Biochemist: A tryptophan sits in a loop at this site on the target, a putative restriction endonuclease domain-containing protein from unclassified Betaproteobacteria. The binder is a helical miniprotein of 64 residues.

The target sequence is: MRYRDLCDDPCFANVPGKIEIDVWGRMVMSPPGTYHALVQGRLCHRLAVLGGEPLGEAAIATAMGLFVTDAGWASAEFIRLHRGESPFMTAPELCVEIASPSNSAKEMEEKVAAYLGAGAQEVWILYLQSKRCEFYGQQGLLQQSRFPVDLSDLFK

The starting binder is: DIENFLRVAMGWVDYFLSKGMSPEEAVERAMKLLRRIFPGSEETDRELRAVERILLEFVRELSR

The two are predicted to dock like this:
């Protein structure tokens, strides 16, 4: 069964959360909690200041499988070049993952590497429990993101 | 597009080879994953057959 068929299948239409596919072809489902959804919505709204396109859950074919962002942002140029791809075969410039306490550090490291390897300029990890952000660029953890987005009160 | 499919699948082939998989098995698995992830169409299926041939030739050259 192809990923598109899973997304359109009535048996999976009511599955809460995103559907991912690992490199072994296994389906991974990640239902979000209410707070996850609240933070996700707030961030997606704030990304609009960047001018291009804020993205919700975007499916991206990566070296580690098909991952789905929790949020992201793409320039107008990226959209012009890649809007016909489903899933995207190149990561948008900004990919965001929202980590709950159930996500391991290893899971987050794999996603960071996967999105950066697929072409993202930055990957953000938002930690719901500790209420902090990490920003990763091509050279590793950054002290400050190069995307000028106000993140104050994001976790309230 | 054949170029984009090759780029994505080569990443998977490289990963599978690093896990000790044979070249032919690595390509076979990568092609199964492509067919699982991307929408089917007559054009896509034709492109994926070409991708498979290119990948097999490439990995066999590396093993020489």
């Amino acid at each position: 069964m192809r990923y598109r068929d899973l997304c359109d299948d009535p048996c999976f239409a009511n599955v809460p959360g995103k559907i991912e596919i690992d490199v072994w072809g296994r389906m991974v489902m990640s239902p979000p909690g209410t707070y996850h959804a609240l933070v996700q919505g707030r961030l997606c709204h704030r990304l609009a200041v960047l001018g291009g396109e804020p993205l919700g859950e975007a499916a991206i074919a990566t070296a580690m499988g098909l991952f789905v962002t929790d949020a992201g942002w793409a320039s107008a140029e990226f959209i012009r070049l890649h809007r016909g791809e489903s899933p995207f075969m190149t990561a948008p410039e900004l990919c965001v993952e929202i980590a709950s306490p159930s996500n391991s550090a290893k899971e987050m490291e794999e996603k960071v590497a996967a999105y950066l390897g697929a072409g993202a300029q930055e990957v953000w990890i938002l930690y719901l429990q500790s209420k902090r952000c990490e920003f990763y660029g091509q050279q590793g953890l950054l002290q400050q993101s190069r995307f000028p987005v106000d993140l104050s009160d994001l976790f309230k | 597009d054949i170029e984009n499919f090759l780029r994505v699948a080569m990443g998977w082939v490289d990963y599978f080879l690093s896990k000790g998989m044979s070249p032919e098995e690595a390509v076979e698995r990568a092609m199964k994953l492509l067919r699982r992830i991307f929408p089917g169409s007559e054009e896509t299926d034709r492109e994926l057959r070409a991708v498979e041939r290119i990948l097999l030739e490439f990995v066999r050259e590396l093993s020489r």

How do they meet?

Structural biologist: The binder's first two helices gather around that tryptophan, the target's Trp24, and also reach its N-terminus and the loops bearing Ala63 and Met89. All structures and effects on binding here are computed, not measured.

Biochemist: The starting design is our running best. What happens with F5A, R7E and D45L?

Structural biologist: They are predicted to impair binding severely. In helix 1, binder Phe5 lies against target Met89, while Arg7 hydrogen-bonds to Thr90 and the Met89 backbone. Asp45 in helix 3 only grazes target Arg2. Losing a ring and reversing a charge could both matter, but the variant has no reliable placement to inspect.

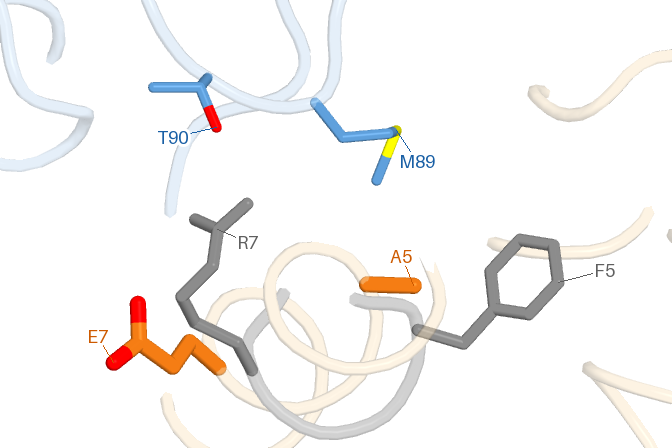
R7E and F5A beside target Met89 and Thr90, with old side chains gray, new ones orange and target residues blue. Only one of the repeated predictions is pictured each time, with dashes for its possible hydrogen bonds; the discussion ignores those that don't recur across predictions.

Biochemist: What about R7N, Y15I and R36M?

Structural biologist: That variant comes out far behind in the prediction, with its position uncertain. Besides shortening binder Arg7, it removes the Tyr15 ring from target Val23 and Trp24. It also replaces Arg36 in helix 2, which hydrogen-bonds to the backbone of target Met1 and Gly25. The blame cannot be divided.

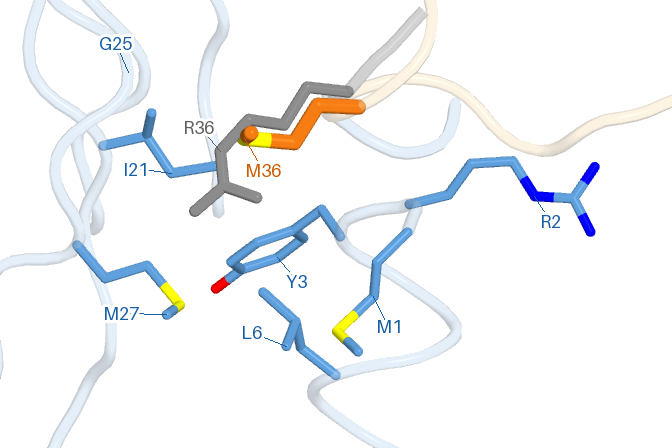
R36M with target Met1, Tyr3, Ile21 and Gly25.

Biochemist: And R7K, F16Q and I37V?

Structural biologist: These are predicted to diminish binding greatly. Binder Phe16 rests on target Val23 and Trp24, and Ile37 on Leu66 and Pro87. Glutamine is polar and valine smaller, so both patches may lose cover, while lysine keeps Arg7's charge without its forked donor group. No dependable complex emerges to check this.

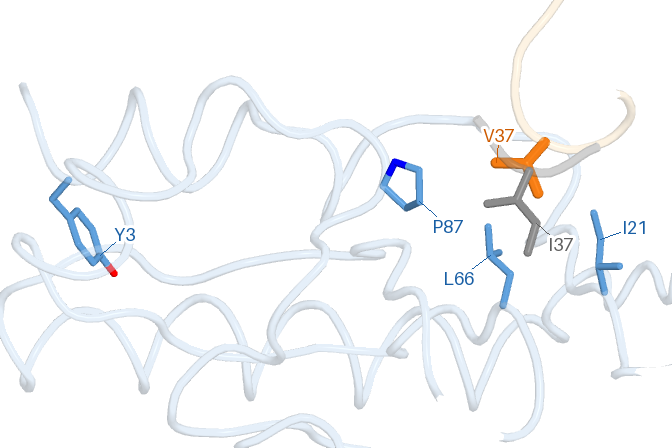
I37V among target Tyr3, Ile21, Leu66 and Pro87.

Biochemist: What does F38W do alone?

Structural biologist: It is predicted to be harmful. Binder Phe38, at the end of helix 2, nestles among target Ala61, Pro87 and Met89, and its backbone hydrogen-bonds to Arg2. With tryptophan the docking becomes uncertain, so I infer that the larger ring fits poorly.

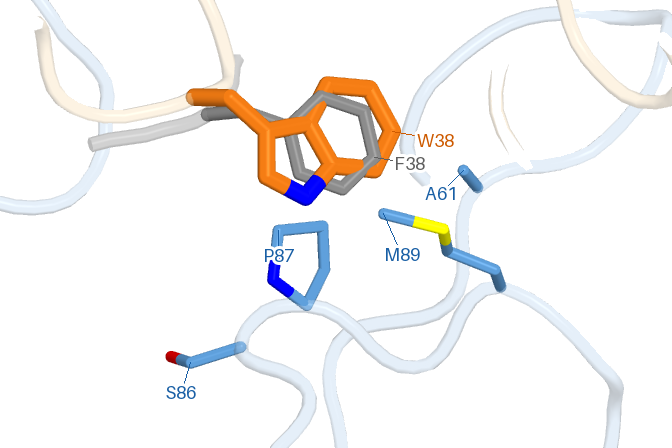
F38W next to target Ala61, Pro87 and Met89.

Biochemist: How do F16V, R36F and F38Q fare?

Structural biologist: The variant is predicted to bind more weakly. It takes one binder ring off target Trp24 and another off Met89, and gives up Arg36's side-chain hydrogen bonds. Lost nonpolar contact is a plausible cause, though the model cannot place this binder with confidence.

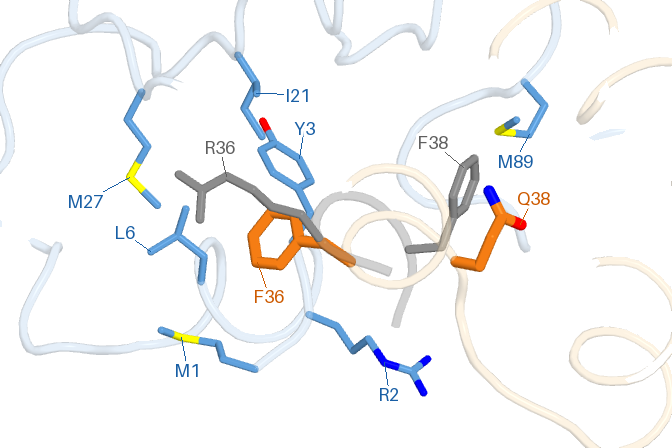
R36F and F38Q with target Met1, Arg2, Ile21 and Met89.

Biochemist: What about V8I?

Structural biologist: It is predicted to improve binding. In helix 1, binder Val8 hardly reaches target Ala61 and Met89, whereas isoleucine settles against Met89. The extra carbon probably fills a gap beside that flexible, nonpolar side chain. This becomes the running best.

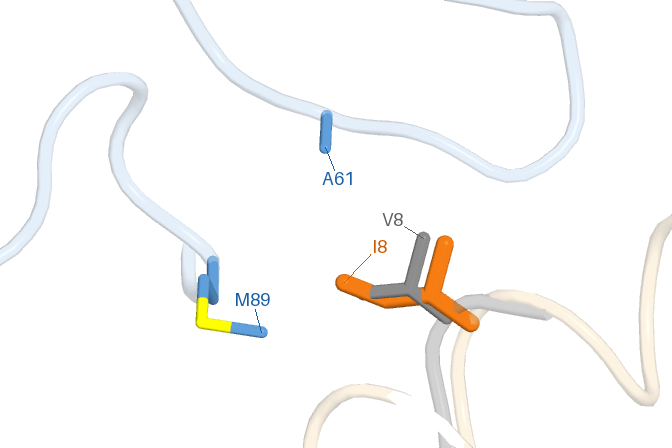
V8I facing target Ala61 and Met89.

Biochemist: With Ile8 in place, what do F16Y, R29F and P39G do?

Structural biologist: Together they leave predicted binding about level. Binder Tyr16 keeps the ring contacts and adds a hydrogen bond to the target's Val23 backbone. Phe29 in helix 2 leans on Trp24 as arginine did, and binder Lys19 joins it. However, with glycine at loop position 39, binder Phe38 loses its backbone bond to target Arg2, and Arg36 slips off Gly25. Gains and losses may cancel, and none of these swaps is kept.

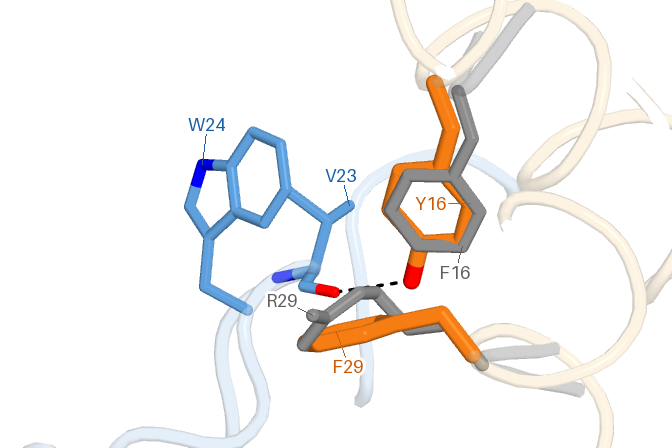
F16Y and R29F around target Val23 and Trp24.

Biochemist: And F16Y with R36I and S41T?

Structural biologist: That combination comes out ahead in the prediction. Binder Tyr16 again donates its hydroxyl bond to the Val23 backbone. Ile36 gives up arginine's bonds to target Met1 and Gly25 but retains the backbone pairing with Tyr3, and loop position 41 has no lasting target contact either way. The tyrosine is an appealing explanation, but it is not isolated. All three swaps enter the running best.

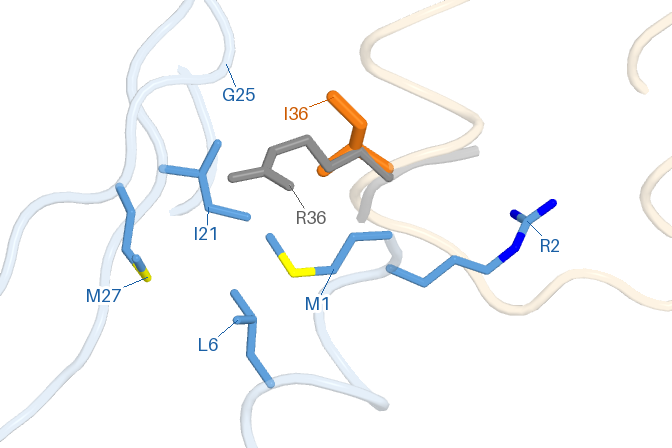
R36I near target Met1, Ile21 and Gly25.

Biochemist: What does P39G do by itself?

Structural biologist: It is predicted to be harmless, with no real gain. Binder Pro39 skims target Arg2, Arg4 and Ser86, and glycine skims just the arginines. The backbones of binder Arg35 and Phe38 both let go of Arg2, suggesting that those bonds contribute little overall. The running best keeps proline.

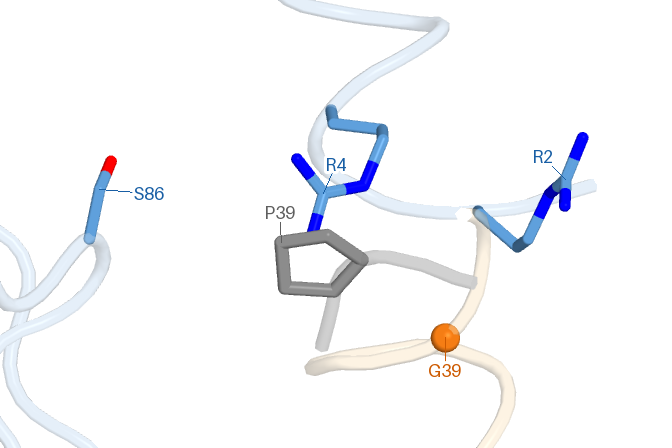
P39G beside target Arg2, Arg4 and Ser86.

Biochemist: And R7L?

Structural biologist: This swap is predicted to impair binding. In the running best, binder Arg7 hydrogen-bonds to the target's Met89 backbone. Leucine has no side-chain donor and makes no persistent contact, so this position seems to need a long, polar reach.

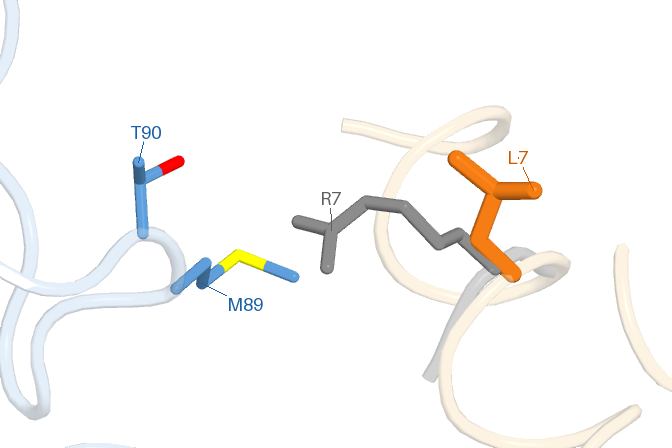
R7L with target Met89 and Thr90.

Biochemist: What about N4A, R29F and R49E?

Structural biologist: They are predicted to diminish binding sharply, and the contacts do not explain why. Binder position 4 still touches target Met89, position 29 still touches Trp24, and position 49 in helix 3 has no regular partner on the target before or after. Removing two positive charges and adding a negative one might matter, but that is conjecture.

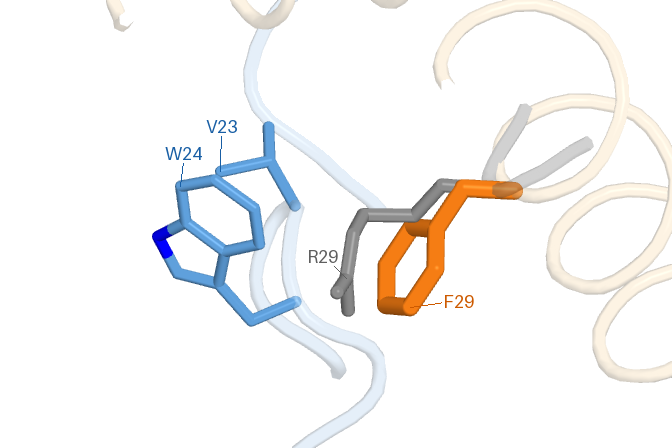
R29F alongside target Val23 and Trp24.

Biochemist: How about F5M, Y15E and R35P?

Structural biologist: This variant falls far behind in the prediction and has no trustworthy pose. Binder Tyr15 now covers target Val23, Trp24 and Met64, an unwelcoming surface for a carboxylate. Methionine replaces the Phe5 ring against Met89, and proline may distort helix 2 where Arg35's backbone bonds to target Arg2. Any of them could contribute.

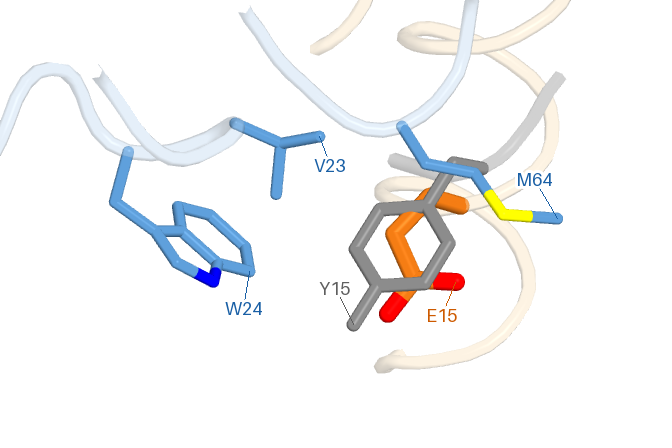
Y15E by target Val23, Trp24 and Met64.

Biochemist: What happens with Y15W alone?

Structural biologist: The variant is predicted to bind more weakly. The binder's new tryptophan still meets target Val23 and Trp24 but loses Met64. Tyrosine's shape apparently spans this patch better, so a larger ring need not mean more useful contact.

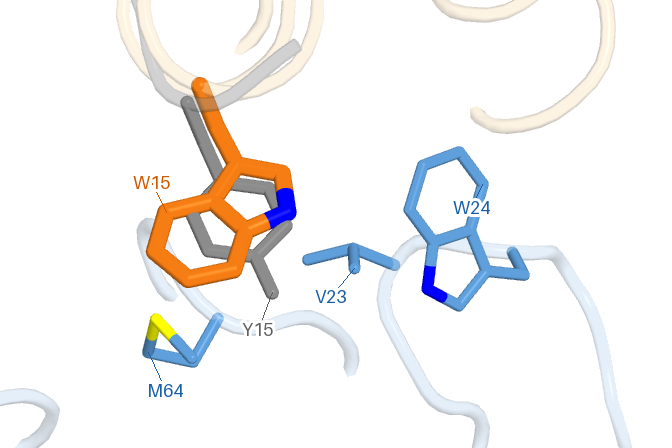
Y15W with target Val23, Trp24 and Met64.

Biochemist: And F5V, I8V and I37P?

Structural biologist: They are predicted to be very harmful, and the binder's placement becomes doubtful. Positions 5 and 8 both shrink beside target Met89, the latter undoing the earlier gain and pulling back from Ala61 too. Proline replaces the Ile37 side chain lying on Leu66 and Pro87, and it lacks the amide hydrogen that a helix normally uses.

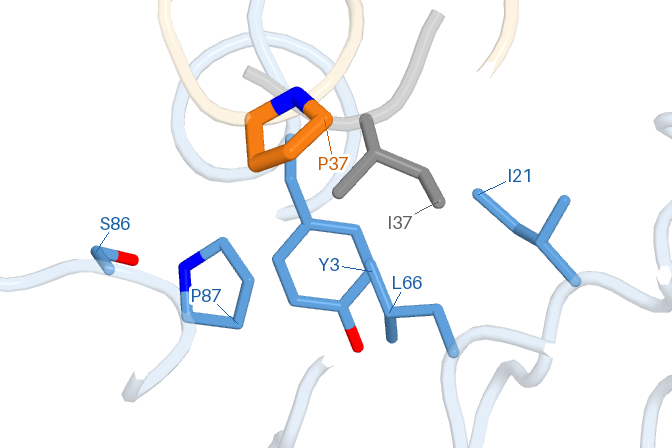
I37P amid target Tyr3, Ile21, Leu66 and Pro87.

Biochemist: What do W12E, R29F and R35E give?

Structural biologist: They are predicted to impair binding heavily. Binder Trp12 in helix 1 rests on target Ala63 and hydrogen-bonds to the backbone of Thr62 and Ala63. Glutamate cannot donate to backbone carbonyls, and the swaps at 29 and 35 make the binder still more negative. Without a credible complex, these remain possibilities.

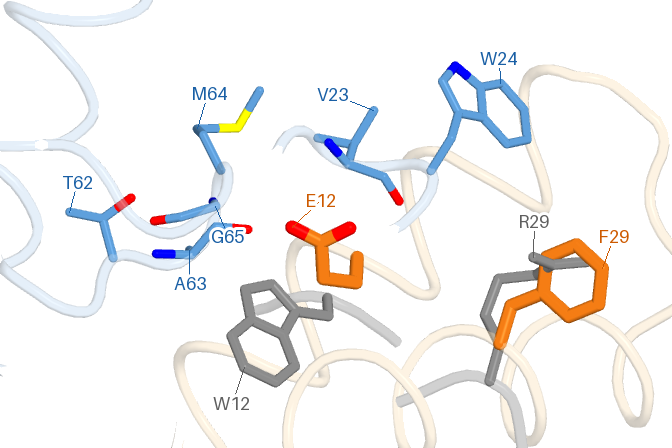
W12E and R29F with target Val23, Trp24, Thr62 and Ala63.

Biochemist: What about Y16L, F38Q and D45S?

Structural biologist: The variant is predicted to bind much more weakly, with no settled pose. Leucine drops binder Tyr16's ring and its bond to target Val23, and glutamine puts a polar group where Phe38 meets Ala61, Pro87 and Met89. Asp45 only brushes target Arg2, so I suspect the two rings more.

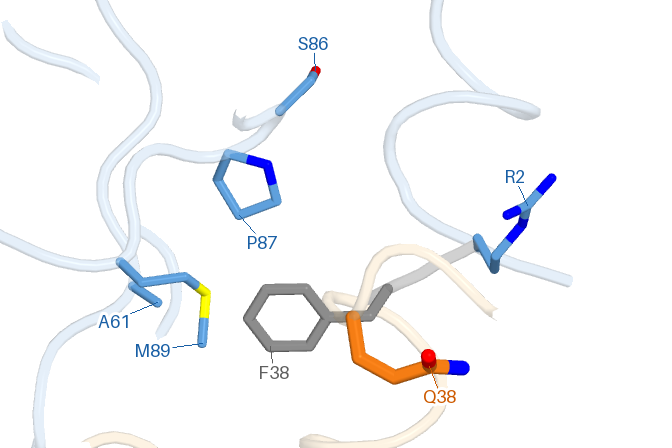
F38Q among target Ala61, Pro87 and Met89.

Biochemist: And W12S, P39G and T44A?

Structural biologist: They are predicted to boost binding greatly. Binder Ser12 keeps a hydrogen bond to the target's Ala63 backbone, though the Thr62 bond and the ring contact go. Binder Leu33 moves from target Val23 to Gly65, Ile36 gains Ile21 and Gly25, and Phe38 releases Arg2. Gly39 barely reaches Arg2, and position 44 in helix 3 has no stable target contact.

Perhaps a small donor at 12 lets helix 2 settle closer, where glutamate would bury a charge. P39G alone was neutral, but no variant separates W12S from T44A. All three join the running best.

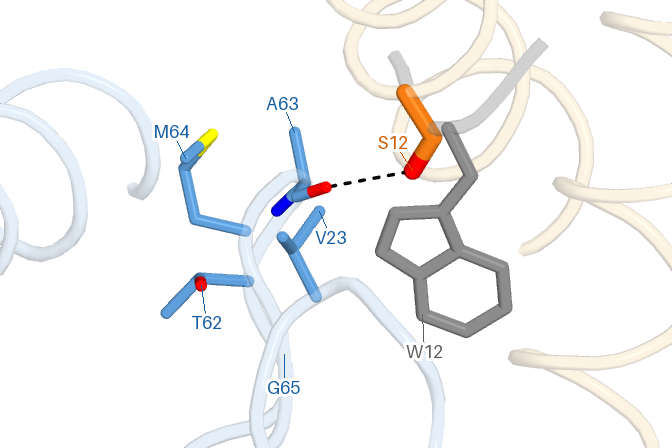
W12S beside target Thr62, Ala63, Met64 and Gly65.

Biochemist: From there, what does I37Q do?

Structural biologist: It comes out behind in the prediction. Binder Gln37 still touches target Leu66, as isoleucine does, and even adds a backbone hydrogen bond with Tyr3. That bond probably does not repay the cost of placing a polar amide in nonpolar surroundings.

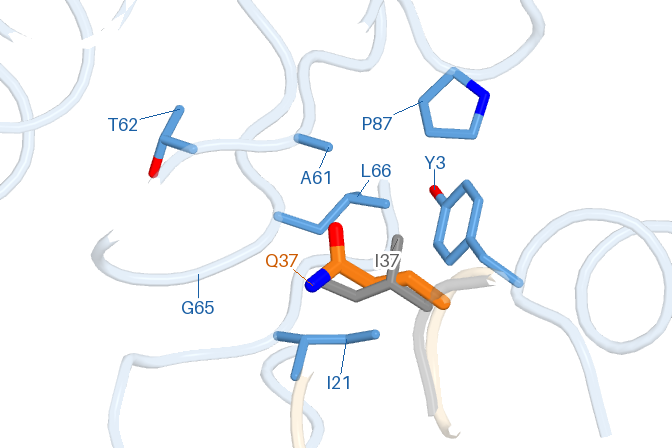
I37Q with target Tyr3, Ile21 and Leu66.

Biochemist: And R7F, G11F and L33M?

Structural biologist: These are predicted to diminish binding drastically, leaving the arrangement unresolved. Binder Arg7 can no longer bond to the target's Met89 backbone, a bulky ring replaces Gly11 close to Ala63, and methionine replaces Leu33 against Gly65. Crowding may compound the lost bond, but the effects cannot be separated.

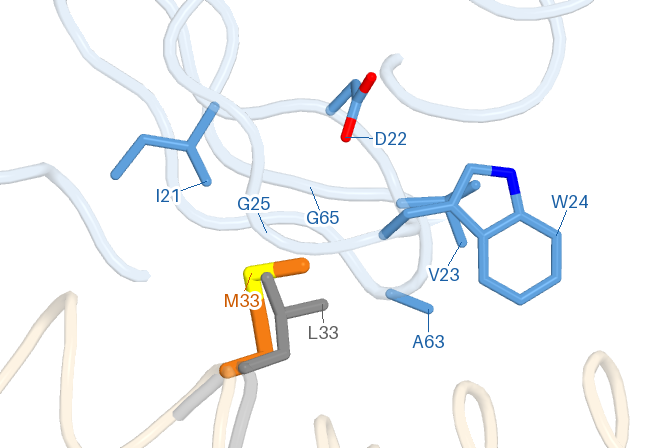
L33M near target Val23, Ala63 and Gly65.

Biochemist: Which design is best overall?

Structural biologist: The one carrying V8I, W12S, F16Y, R36I, P39G, S41T and T44A. It comes out far ahead of the start in the prediction, with a confidently modelled interface.

Its sequence is: DIENFLRIAMGSVDYYLSKGMSPEEAVERAMKLLRIIFGGTEEADRELRAVERILLEFVRELSR

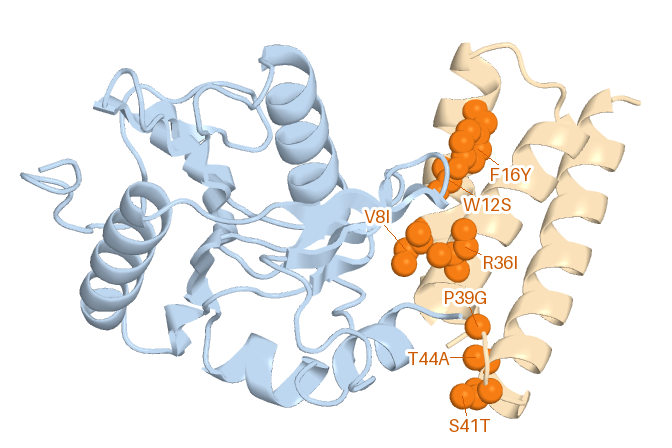
The whole final complex, with the target pale blue, the binder pale orange and side chains that differ from the start as orange spheres.

Biochemist: So what does this target want from a binder?

Structural biologist: The predictions favor nonpolar cover on two patches. Around target Val23 and Trp24, that means binder Tyr15 and Tyr16, supported by Met21 and Arg29. Around target Met89, it means Phe5, Ile8 and Phe38, with Asn4 alongside. Between the patches, aliphatic side chains at binder positions 33, 36 and 37 meet target Gly65, Ile21 and Leu66.

The favored hydrogen bonds go to the target's backbone: a long donor at binder position 7 for Met89, a small one at 12 for Ala63, the hydroxyl at 16 for Val23, and the main chain at 36 for Tyr3. The choices at 12, 16 and 36 are supported only in combination with other swaps.

Single swaps argue against tryptophan at 15 or 38, leucine at 7, valine at 8 and glutamine at 37. More tentatively, the predictions disfavor acids at the interface, prolines within helix 2 and bulk at position 11.